The target was the plasmid stabilization protein from Methylocystis.

Target sequence: MTRKVAFSNATLRDLDEIFEYLAEQSQDLARARRLLDSILDHLEKIASFSTMFGRPRDELALGLRGFAYKKYVIYLRYEGKSLLVVNILHARRDAQALFGPEGGPSP

Starting nanobody (VHH), numbered sequentially along the chain: QVQLQESGGGLVQAGGSLRLSCAASGSNVSINDAGWYRQAPGKQREFVAISMRIFAFYAGSVKGRFTISRDNAKNTVYLQMNSLEPEDTAVYYCNVNEDDDNYWGQGTQVTVSA

Modelled complex:
Amino acid sequence: MTRKVAFSNATLRDLDEIFEYLAEQSQDLARARRLLDSILDHLEKIASFSTMFGRPRDELALGLRGFAYKKYVIYLRYEGKSLLVVNILHARRDAQALFGPEGGPSP
Amino acid sequence: QVQLQESGGGLVQAGGSLRLSCAASGSNVSINDAGWYRQAPGKQREFVAISMRIFAFYAGSVKGRFTISRDNAKNTVYLQMNSLEPEDTAVYYCNVNEDDDNYWGQGTQVTVSA
């Protein structure tokens, strides 16, 4: 069963921040494009599997799963026929601060 | 092999709007990775907006004012420019990336008067 990849508003903001950082730091838009393209291709590949990908991270938020990809951790939740990408964060970010008791992905 | 034709440039007063179009033609053309750049006299060409898959990315100076979009049926990329400022005056270039090849249009002049 192939799932449709969906993106939370938080993920859209994460991607915008990643692009801005890469474009500002390197002035090399080709590198930023390749990285984002790579992440998106990987997500489509994961969505093509019938099994759930990533480590359970229920301690951060119920149903949350996460896996590392390059310098990032991709957080996702399986929602029926959809694979919802909840956040894409730099691996050094404190996920506990984002997903704490009153935290978690916002609309 | 890929040819890009920009249109929609011109003279507009500050606060006005323009919509740029970039029609792509040629064999096996794809506009899934396309963008807009601009170059003011005496300055380096700078990134304005990129359309990539279902996402769009913008230079900080144009966020909230410019919108990139595309019509795959017409192989055309658009740049809607609102709240134009004199600092937006430049030649605007369309760019399409296909595999390892970069294609550029000849540019369209946008002039924003105070």

All structures and effects on binding described here were a prediction model's estimates, presumably reasonable but not measured.

## Trial 1: F55Y and N95F

Carrying F55Y and N95F, the binder was predicted to bind far worse than the starting design. In CDR2, F55 had rested against target F7, L12, L15 and L40, while N95 in CDR3 had only grazed target R33. The variant could not be placed reliably, so its contacts were unknown. A tyrosine hydroxyl may have suited that hydrophobic patch poorly, but either replacement could have been responsible. Neither was kept.

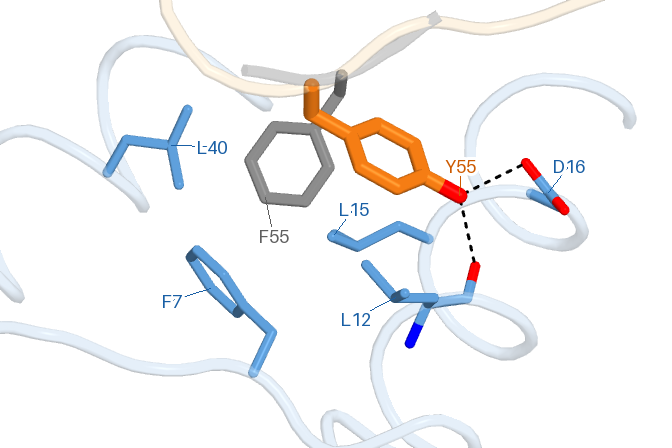
F55Y beside target F7, L12, L15 and L40, with the old side chain in gray, the new one in orange and target residues in blue. The close-ups each come from a single predicted structure, whose polar contacts are dashed; the text follows the consensus of the predictions, so the two can differ.

## Trial 2: A34L, R53N and F57S

Introducing A34L, R53N and F57S brought a steep decline in predicted binding, and the starting design stayed. Binder R53 had formed salt bridges with target D37 and D41, and binder F57 had covered target L15, D16, F19 and L36. Binder A34, in CDR1, had hardly reached the target. No dependable model of the new complex emerged, though losing both a positive charge and a large ring was a plausible cause.

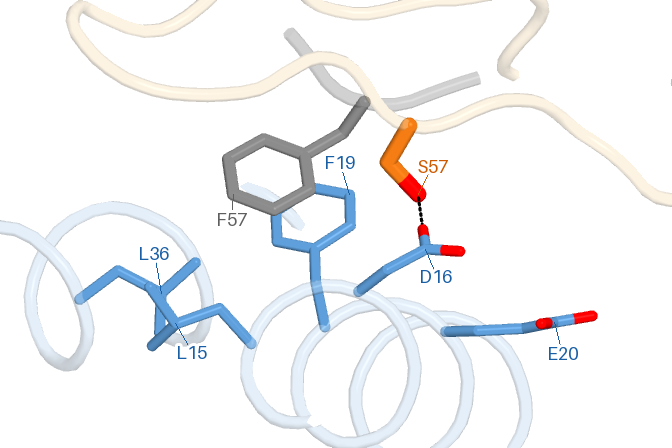
F57S with target L15, D16, F19 and L36.

## Trial 3: N102Y

When N102Y was made, predicted recognition of the target improved. The asparagine in CDR3 had made no lasting contact, whereas the tyrosine lay against target A30, R33 and R34. Its broad ring probably gave the alanine and the long arginine side chains a surface to rest on. This variant became the best design so far.

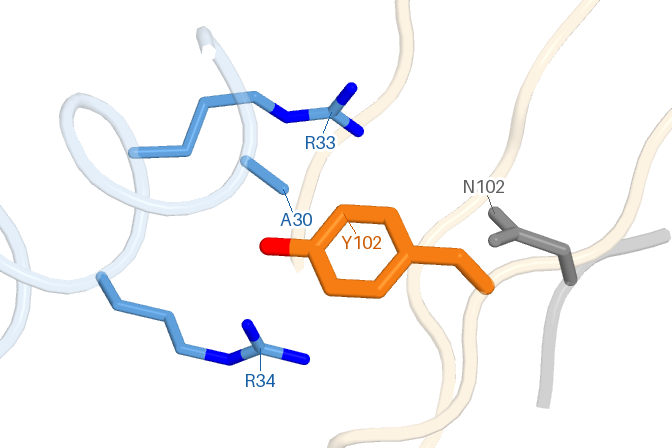
N102Y with target A30, R33 and R34.

## Trial 4: D33S, F55L and Y102D

For D33S, F55L and Y102D, computed binding was lower than for the best design so far. Binder position 33, in CDR1, traded its salt bridge with target R33 for a hydrogen bond. Binder L55 reached target L15 and L40 but no longer F7 or L12, and binder D102 lost the tyrosine's contacts. Binder R53 also lost a hydrogen bond to the backbone of target D37. Undoing the previous gain probably contributed, and the set was dropped.

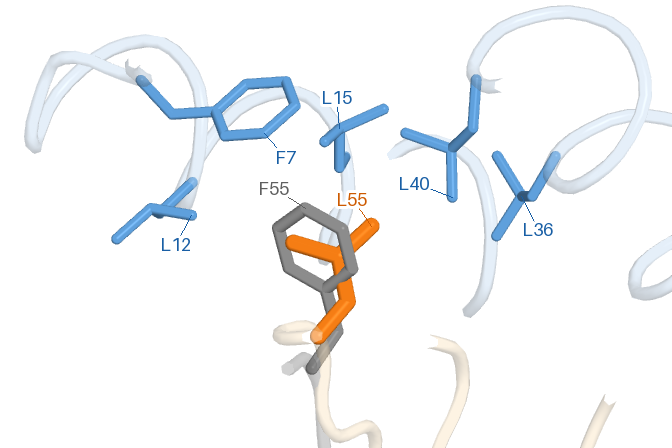
F55L with target F7, L12, L15 and L40.

## Trial 5: D33N

Carrying D33N alone, the binder was impaired in predicted binding, so the aspartate stayed. The salt bridge to target R33 disappeared, and the asparagine found no stable partner. That arginine also lost a hydrogen bond from binder Y37 and its contact with binder Y102. In this version of the binder, the negative charge seemed to hold the arginine where other side chains could reach it.

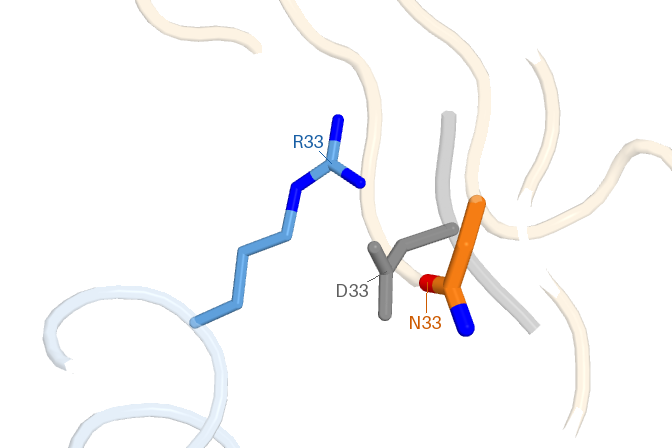
D33N with target R33.

## Trial 6: N97E, D100Y and Y102V

Introducing N97E, D100Y and Y102V into CDR3 gave a decline in modelled binding, and none was kept. Binder E97 gained salt bridges to target R33 and R34, but binder position 100 exchanged its salt bridge with target R34 for simple packing, and binder V102 fell out of contact. Binder Y37 lost its hydrogen bond, and binder D33 came close to the similarly charged target D37. Together these costs apparently outweighed the new charge pairs.

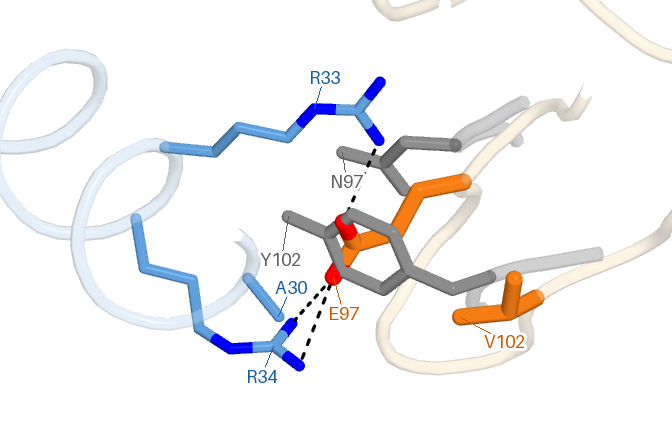
N97E and Y102V with target A30, R33 and R34.

## Trial 7: N32D, M52I and N97E

Once N32D, M52I and N97E were made, predicted recognition deteriorated sharply. Binder position 32 lost a faint contact with target D37. In CDR2, I52 kept the methionine's contacts with target R33 and L36 but not D37. Although binder E97 paired with target R34, binder R53 lost its hydrogen bond to the target backbone and binder D33 again approached target D37. Adding two acids near an acidic stretch of target helix may have been unfavorable. All three were discarded.

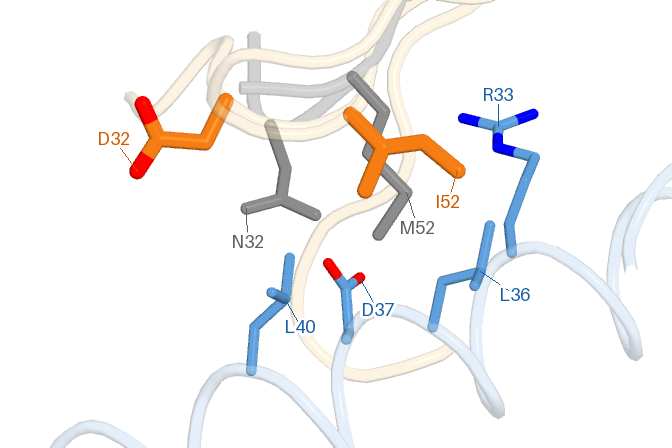
M52I and N32D with target R33, L36, D37 and L40.

## Trial 8: N32D, F55Y and V96L

For N32D, F55Y and V96L, predicted binding was far lower, and the set was rejected. Binder positions 32 and 96 lost their marginal contacts, and binder Y55 touched target F7 and L40 but not L12 or L15. The whole binder shifted, separating its F47, M52 and F57 from target L29, R33 and F19, respectively. Both variants containing F55Y had now fared badly, which suggested a poor fit for the hydroxyl, though neither isolated it.

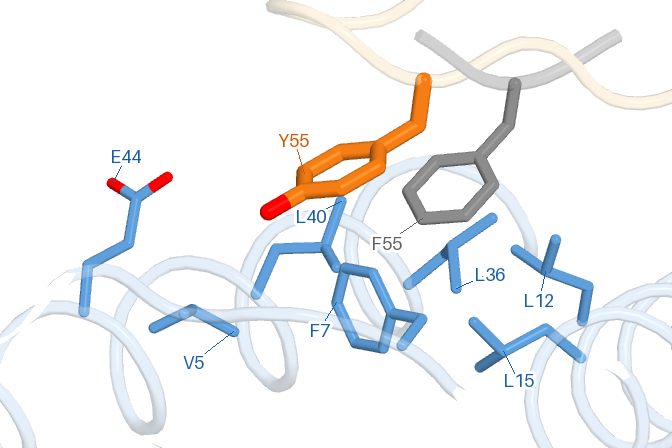
F55Y with target F7, L12, L15, L36 and L40.

## Trial 9: G35D

Carrying G35D, the binder was expected to bind less well than the best design so far. The CDR1 glycine had scarcely touched target R33, and the aspartate formed a salt bridge with it. However, the arginine lost hydrogen bonds from binder Y37 and N95 and its packing against binder I50. One new interaction seemed to have displaced several existing ones, and the glycine stayed.

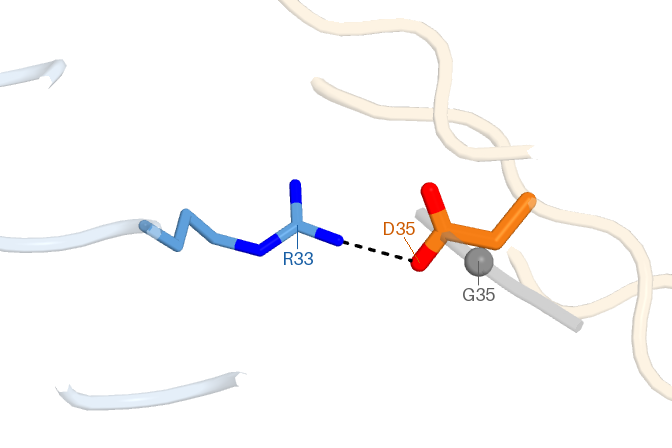
G35D with target R33.

## Trial 10: F57R

Introducing F57R produced a large decline in predicted binding. The binder's phenylalanine had lain across target L15, D16, F19 and L36, and the arginine variant had no trustworthy placement. Despite the nearby aspartate, this mostly hydrophobic surface probably needed a nonpolar partner. Binder F57 was retained.

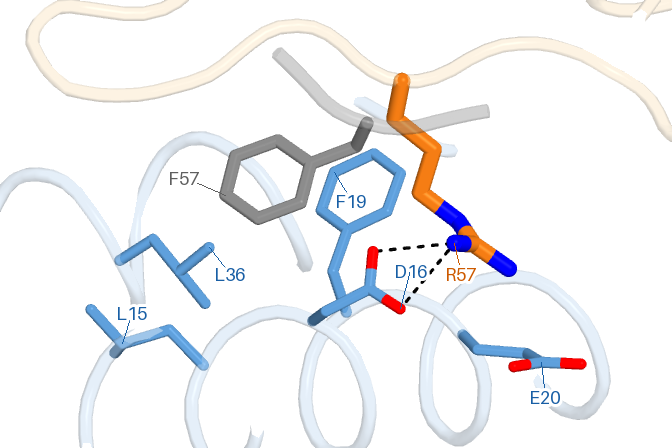
F57R with target L15, D16, F19, E20 and L36.

## Trial 11: F55L and N97F

When F55L and N97F were made, modelled recognition improved. Binder N97 had only brushed target R33, whereas F97 nestled against target A30, R33 and R34. Binder L55 again kept just target L15 and L40. Elsewhere, binder R53 gained a salt bridge to target E44, while target D37 lost its backbone hydrogen bond and its contact with binder M52 and sat against the like-charged binder D33. The new ring plausibly outweighed these costs, although the replacements were not tested separately. Both entered the best design so far.

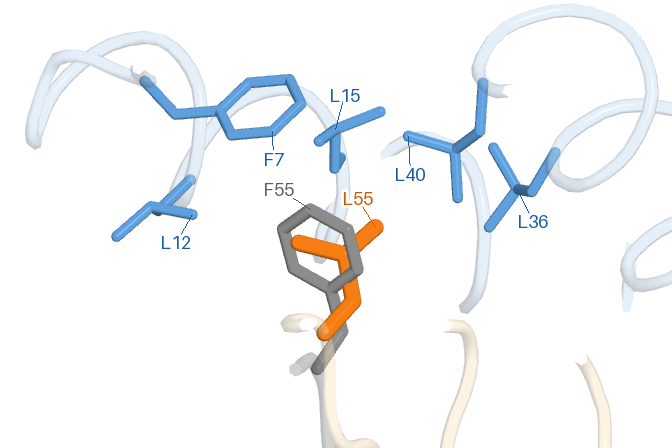
F55L with target F7, L12, L15, L36 and L40.

## Trial 12: D33N, M52I and I54V

For D33N, M52I and I54V, predicted binding was higher, and all three were carried forward. Binder N33 replaced the salt bridge to target R33 with hydrogen bonds involving both side chains and backbones, and no longer placed a negative charge beside target D37. Binder I52 touched target D37 as well as R33 and L36, binder V54 preserved the contact with target F7, and binder R53 settled against target D41.

D33N had been unfavorable alone, and M52I had belonged to a losing set. With binder F97 present and two aspartates close together, removing the charge may now have been worthwhile, but no single replacement could be credited.

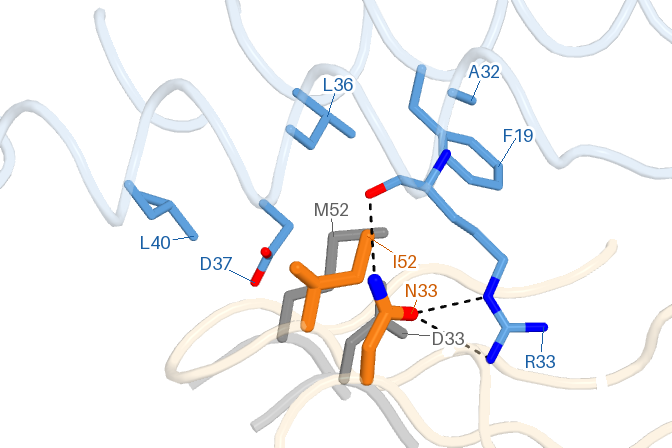
M52I and D33N with target R33, L36 and D37.

## Trial 13: V54P, A56K and F97L

Carrying V54P, A56K and F97L, the binder was essentially unchanged in predicted binding, and the set was not adopted. Binder P54 only skimmed target F7 and L40, and binder K56, like the alanine, hardly reached target D16. Binder L97 kept target R33 but lost A30 and R34. The thinner contacts did not explain the level outcome.

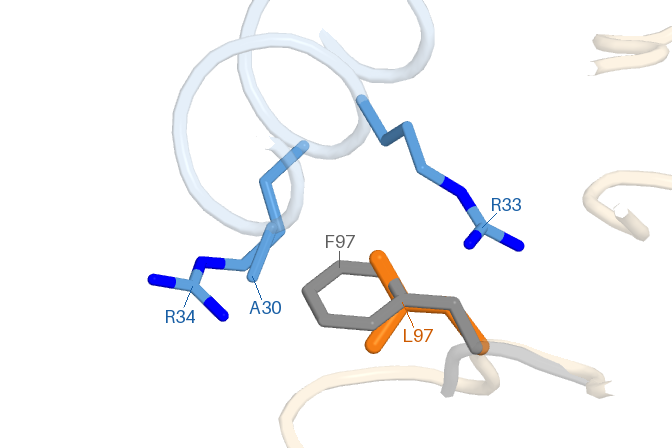
F97L with target A30, R33 and R34.

## Trial 14: R53P and F57Y

Introducing R53P and F57Y led to a severe decline in computed binding. Proline gave up the salt bridges to target D37 and D41, and tyrosine kept target F19 but not L36. Binder F47 and I52 lost contacts too. The missing charge, a proline constraint on CDR2 and a hydroxyl on a nonpolar surface could each have contributed. Neither replacement was kept.

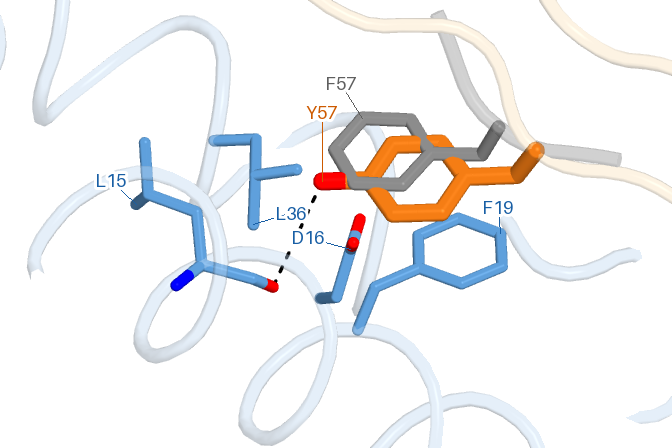
F57Y with target L15, D16, F19 and L36.

## Trial 15: N33T and Y102E

Once N33T and Y102E were made, predicted recognition deteriorated. Threonine touched target R33 without the asparagine's hydrogen bonds. Binder Y102 had hydrogen-bonded to the backbone of target D28 and A30 and leaned on target A30 and R33, whereas glutamate held no contact. A new salt bridge from binder D100 to target R33 apparently did not compensate, and the pair was dropped.

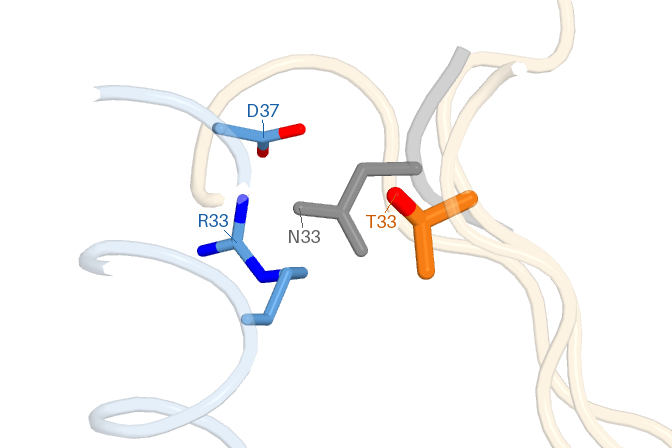
N33T with target R33 and D37.

## Trial 16: R53K

For R53K, modelled binding was about steady. Lysine preserved the salt bridges to target D37 and D41 and the contact with target L40, suggesting that a long, positive side chain was what mattered. Binder N33 gained a hydrogen bond to target D37, while binder K63 lost its salt bridge to target E20. With no clear gain, the arginine stayed.

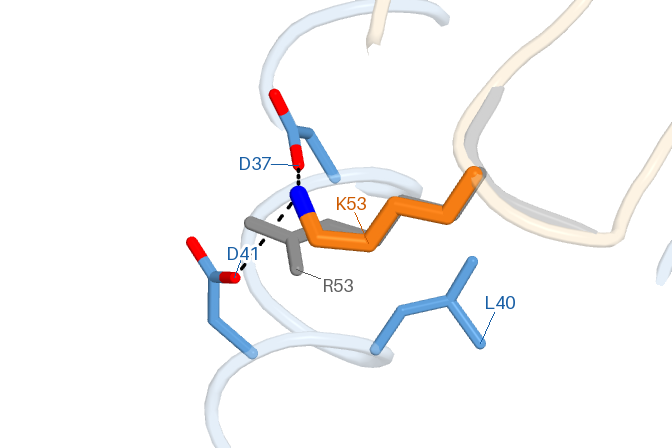
R53K with target D37, L40 and D41.

## Trial 17: I52F, F97L and D100N

Carrying I52F, F97L and D100N, the binder was greatly impaired in predicted binding, and the set was discarded. Binder F52 met target L36 and L40 but left target R33 and D37. Binder L97 reached only target R33, binder N100 reduced a salt bridge with target R34 to a hydrogen bond, and binder L55 parted from target L15. Because F97L had been tolerated in trial 13, the bulk at position 52 or the lost charge seemed the likelier cause.

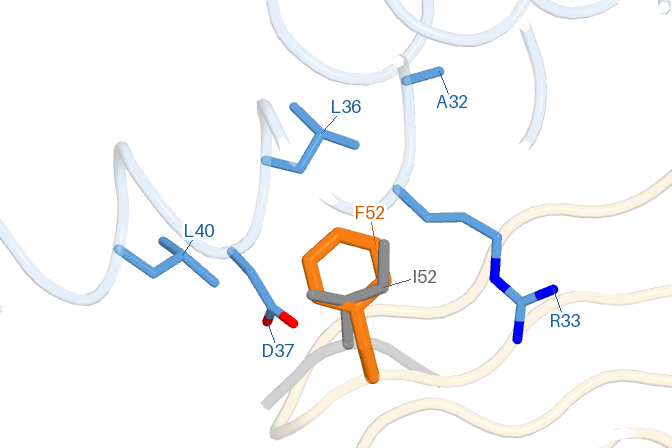
I52F with target R33, L36, D37 and L40.

## Trial 18: A34E

Introducing A34E gave no real shift in predicted binding. Like the alanine, the glutamate made only glancing contact with target R33, so its charge probably went unused. Binder Y102 gained a hydrogen bond to target D28, but the replacement was not adopted.

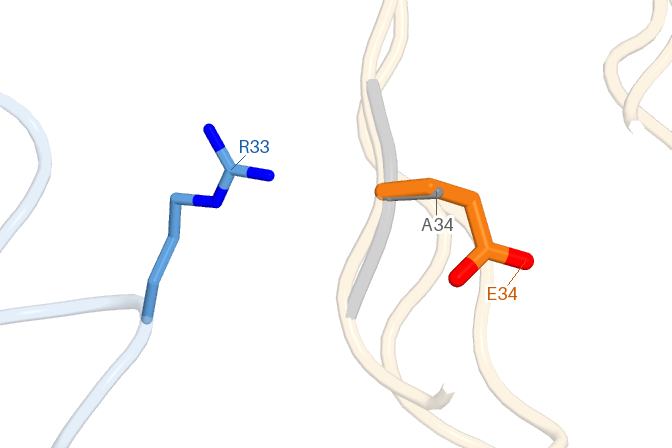
A34E with target R33.

## The resulting design

The best design overall came from trial 12 and was predicted to bind far better than the start, with a confidently modelled interface. It carried D33N, M52I, I54V, F55L, N97F and N102Y.

Final sequence: QVQLQESGGGLVQAGGSLRLSCAASGSNVSINNAGWYRQAPGKQREFVAISIRVLAFYAGSVKGRFTISRDNAKNTVYLQMNSLEPEDTAVYYCNVFEDDDYYWGQGTQVTVSA

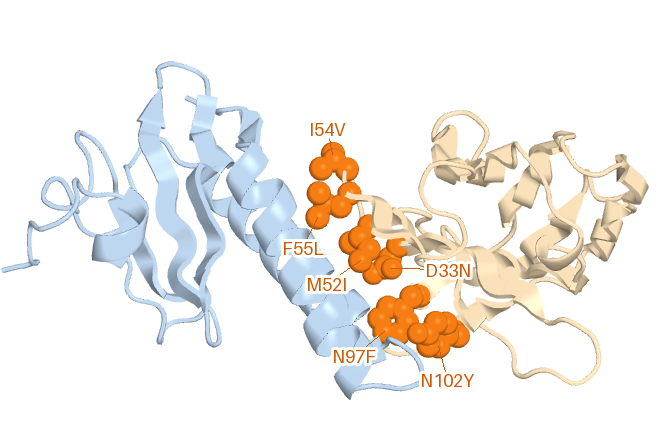
The whole final complex, with the target in pale blue, the binder in pale orange and the side chains that differ from the start as orange spheres.

## What the target wanted from a binder

The predictions favored surrounding target R33 with hydrogen bonds from binder N33 and N95 and nonpolar surfaces from binder I50, I52, F97 and Y102. The aromatic ring at binder position 102 was the only gain isolated by a single replacement. Nearby, binder D100 supplied an acid for target R34.

On the target's hydrophobic face, the models favored phenylalanine at binder position 57 against target F19 and L36, with medium-sized aliphatic side chains at binder positions 52, 54 and 55. The binder's framework residues Y37 and F47 covered target L29. Binder position 53 suited arginine or lysine, paired with target D37 and D41.

The predictions argued against a charge at binder position 57, an aspartate at 35 and removal of the ring at 102. With less certainty, since these came in combinations, they also disfavored tyrosine at binder position 55 or 57, phenylalanine at 52, loss of the charge at 53 and extra acids near target D37. New salt bridges did not pay when existing contacts were lost along the way.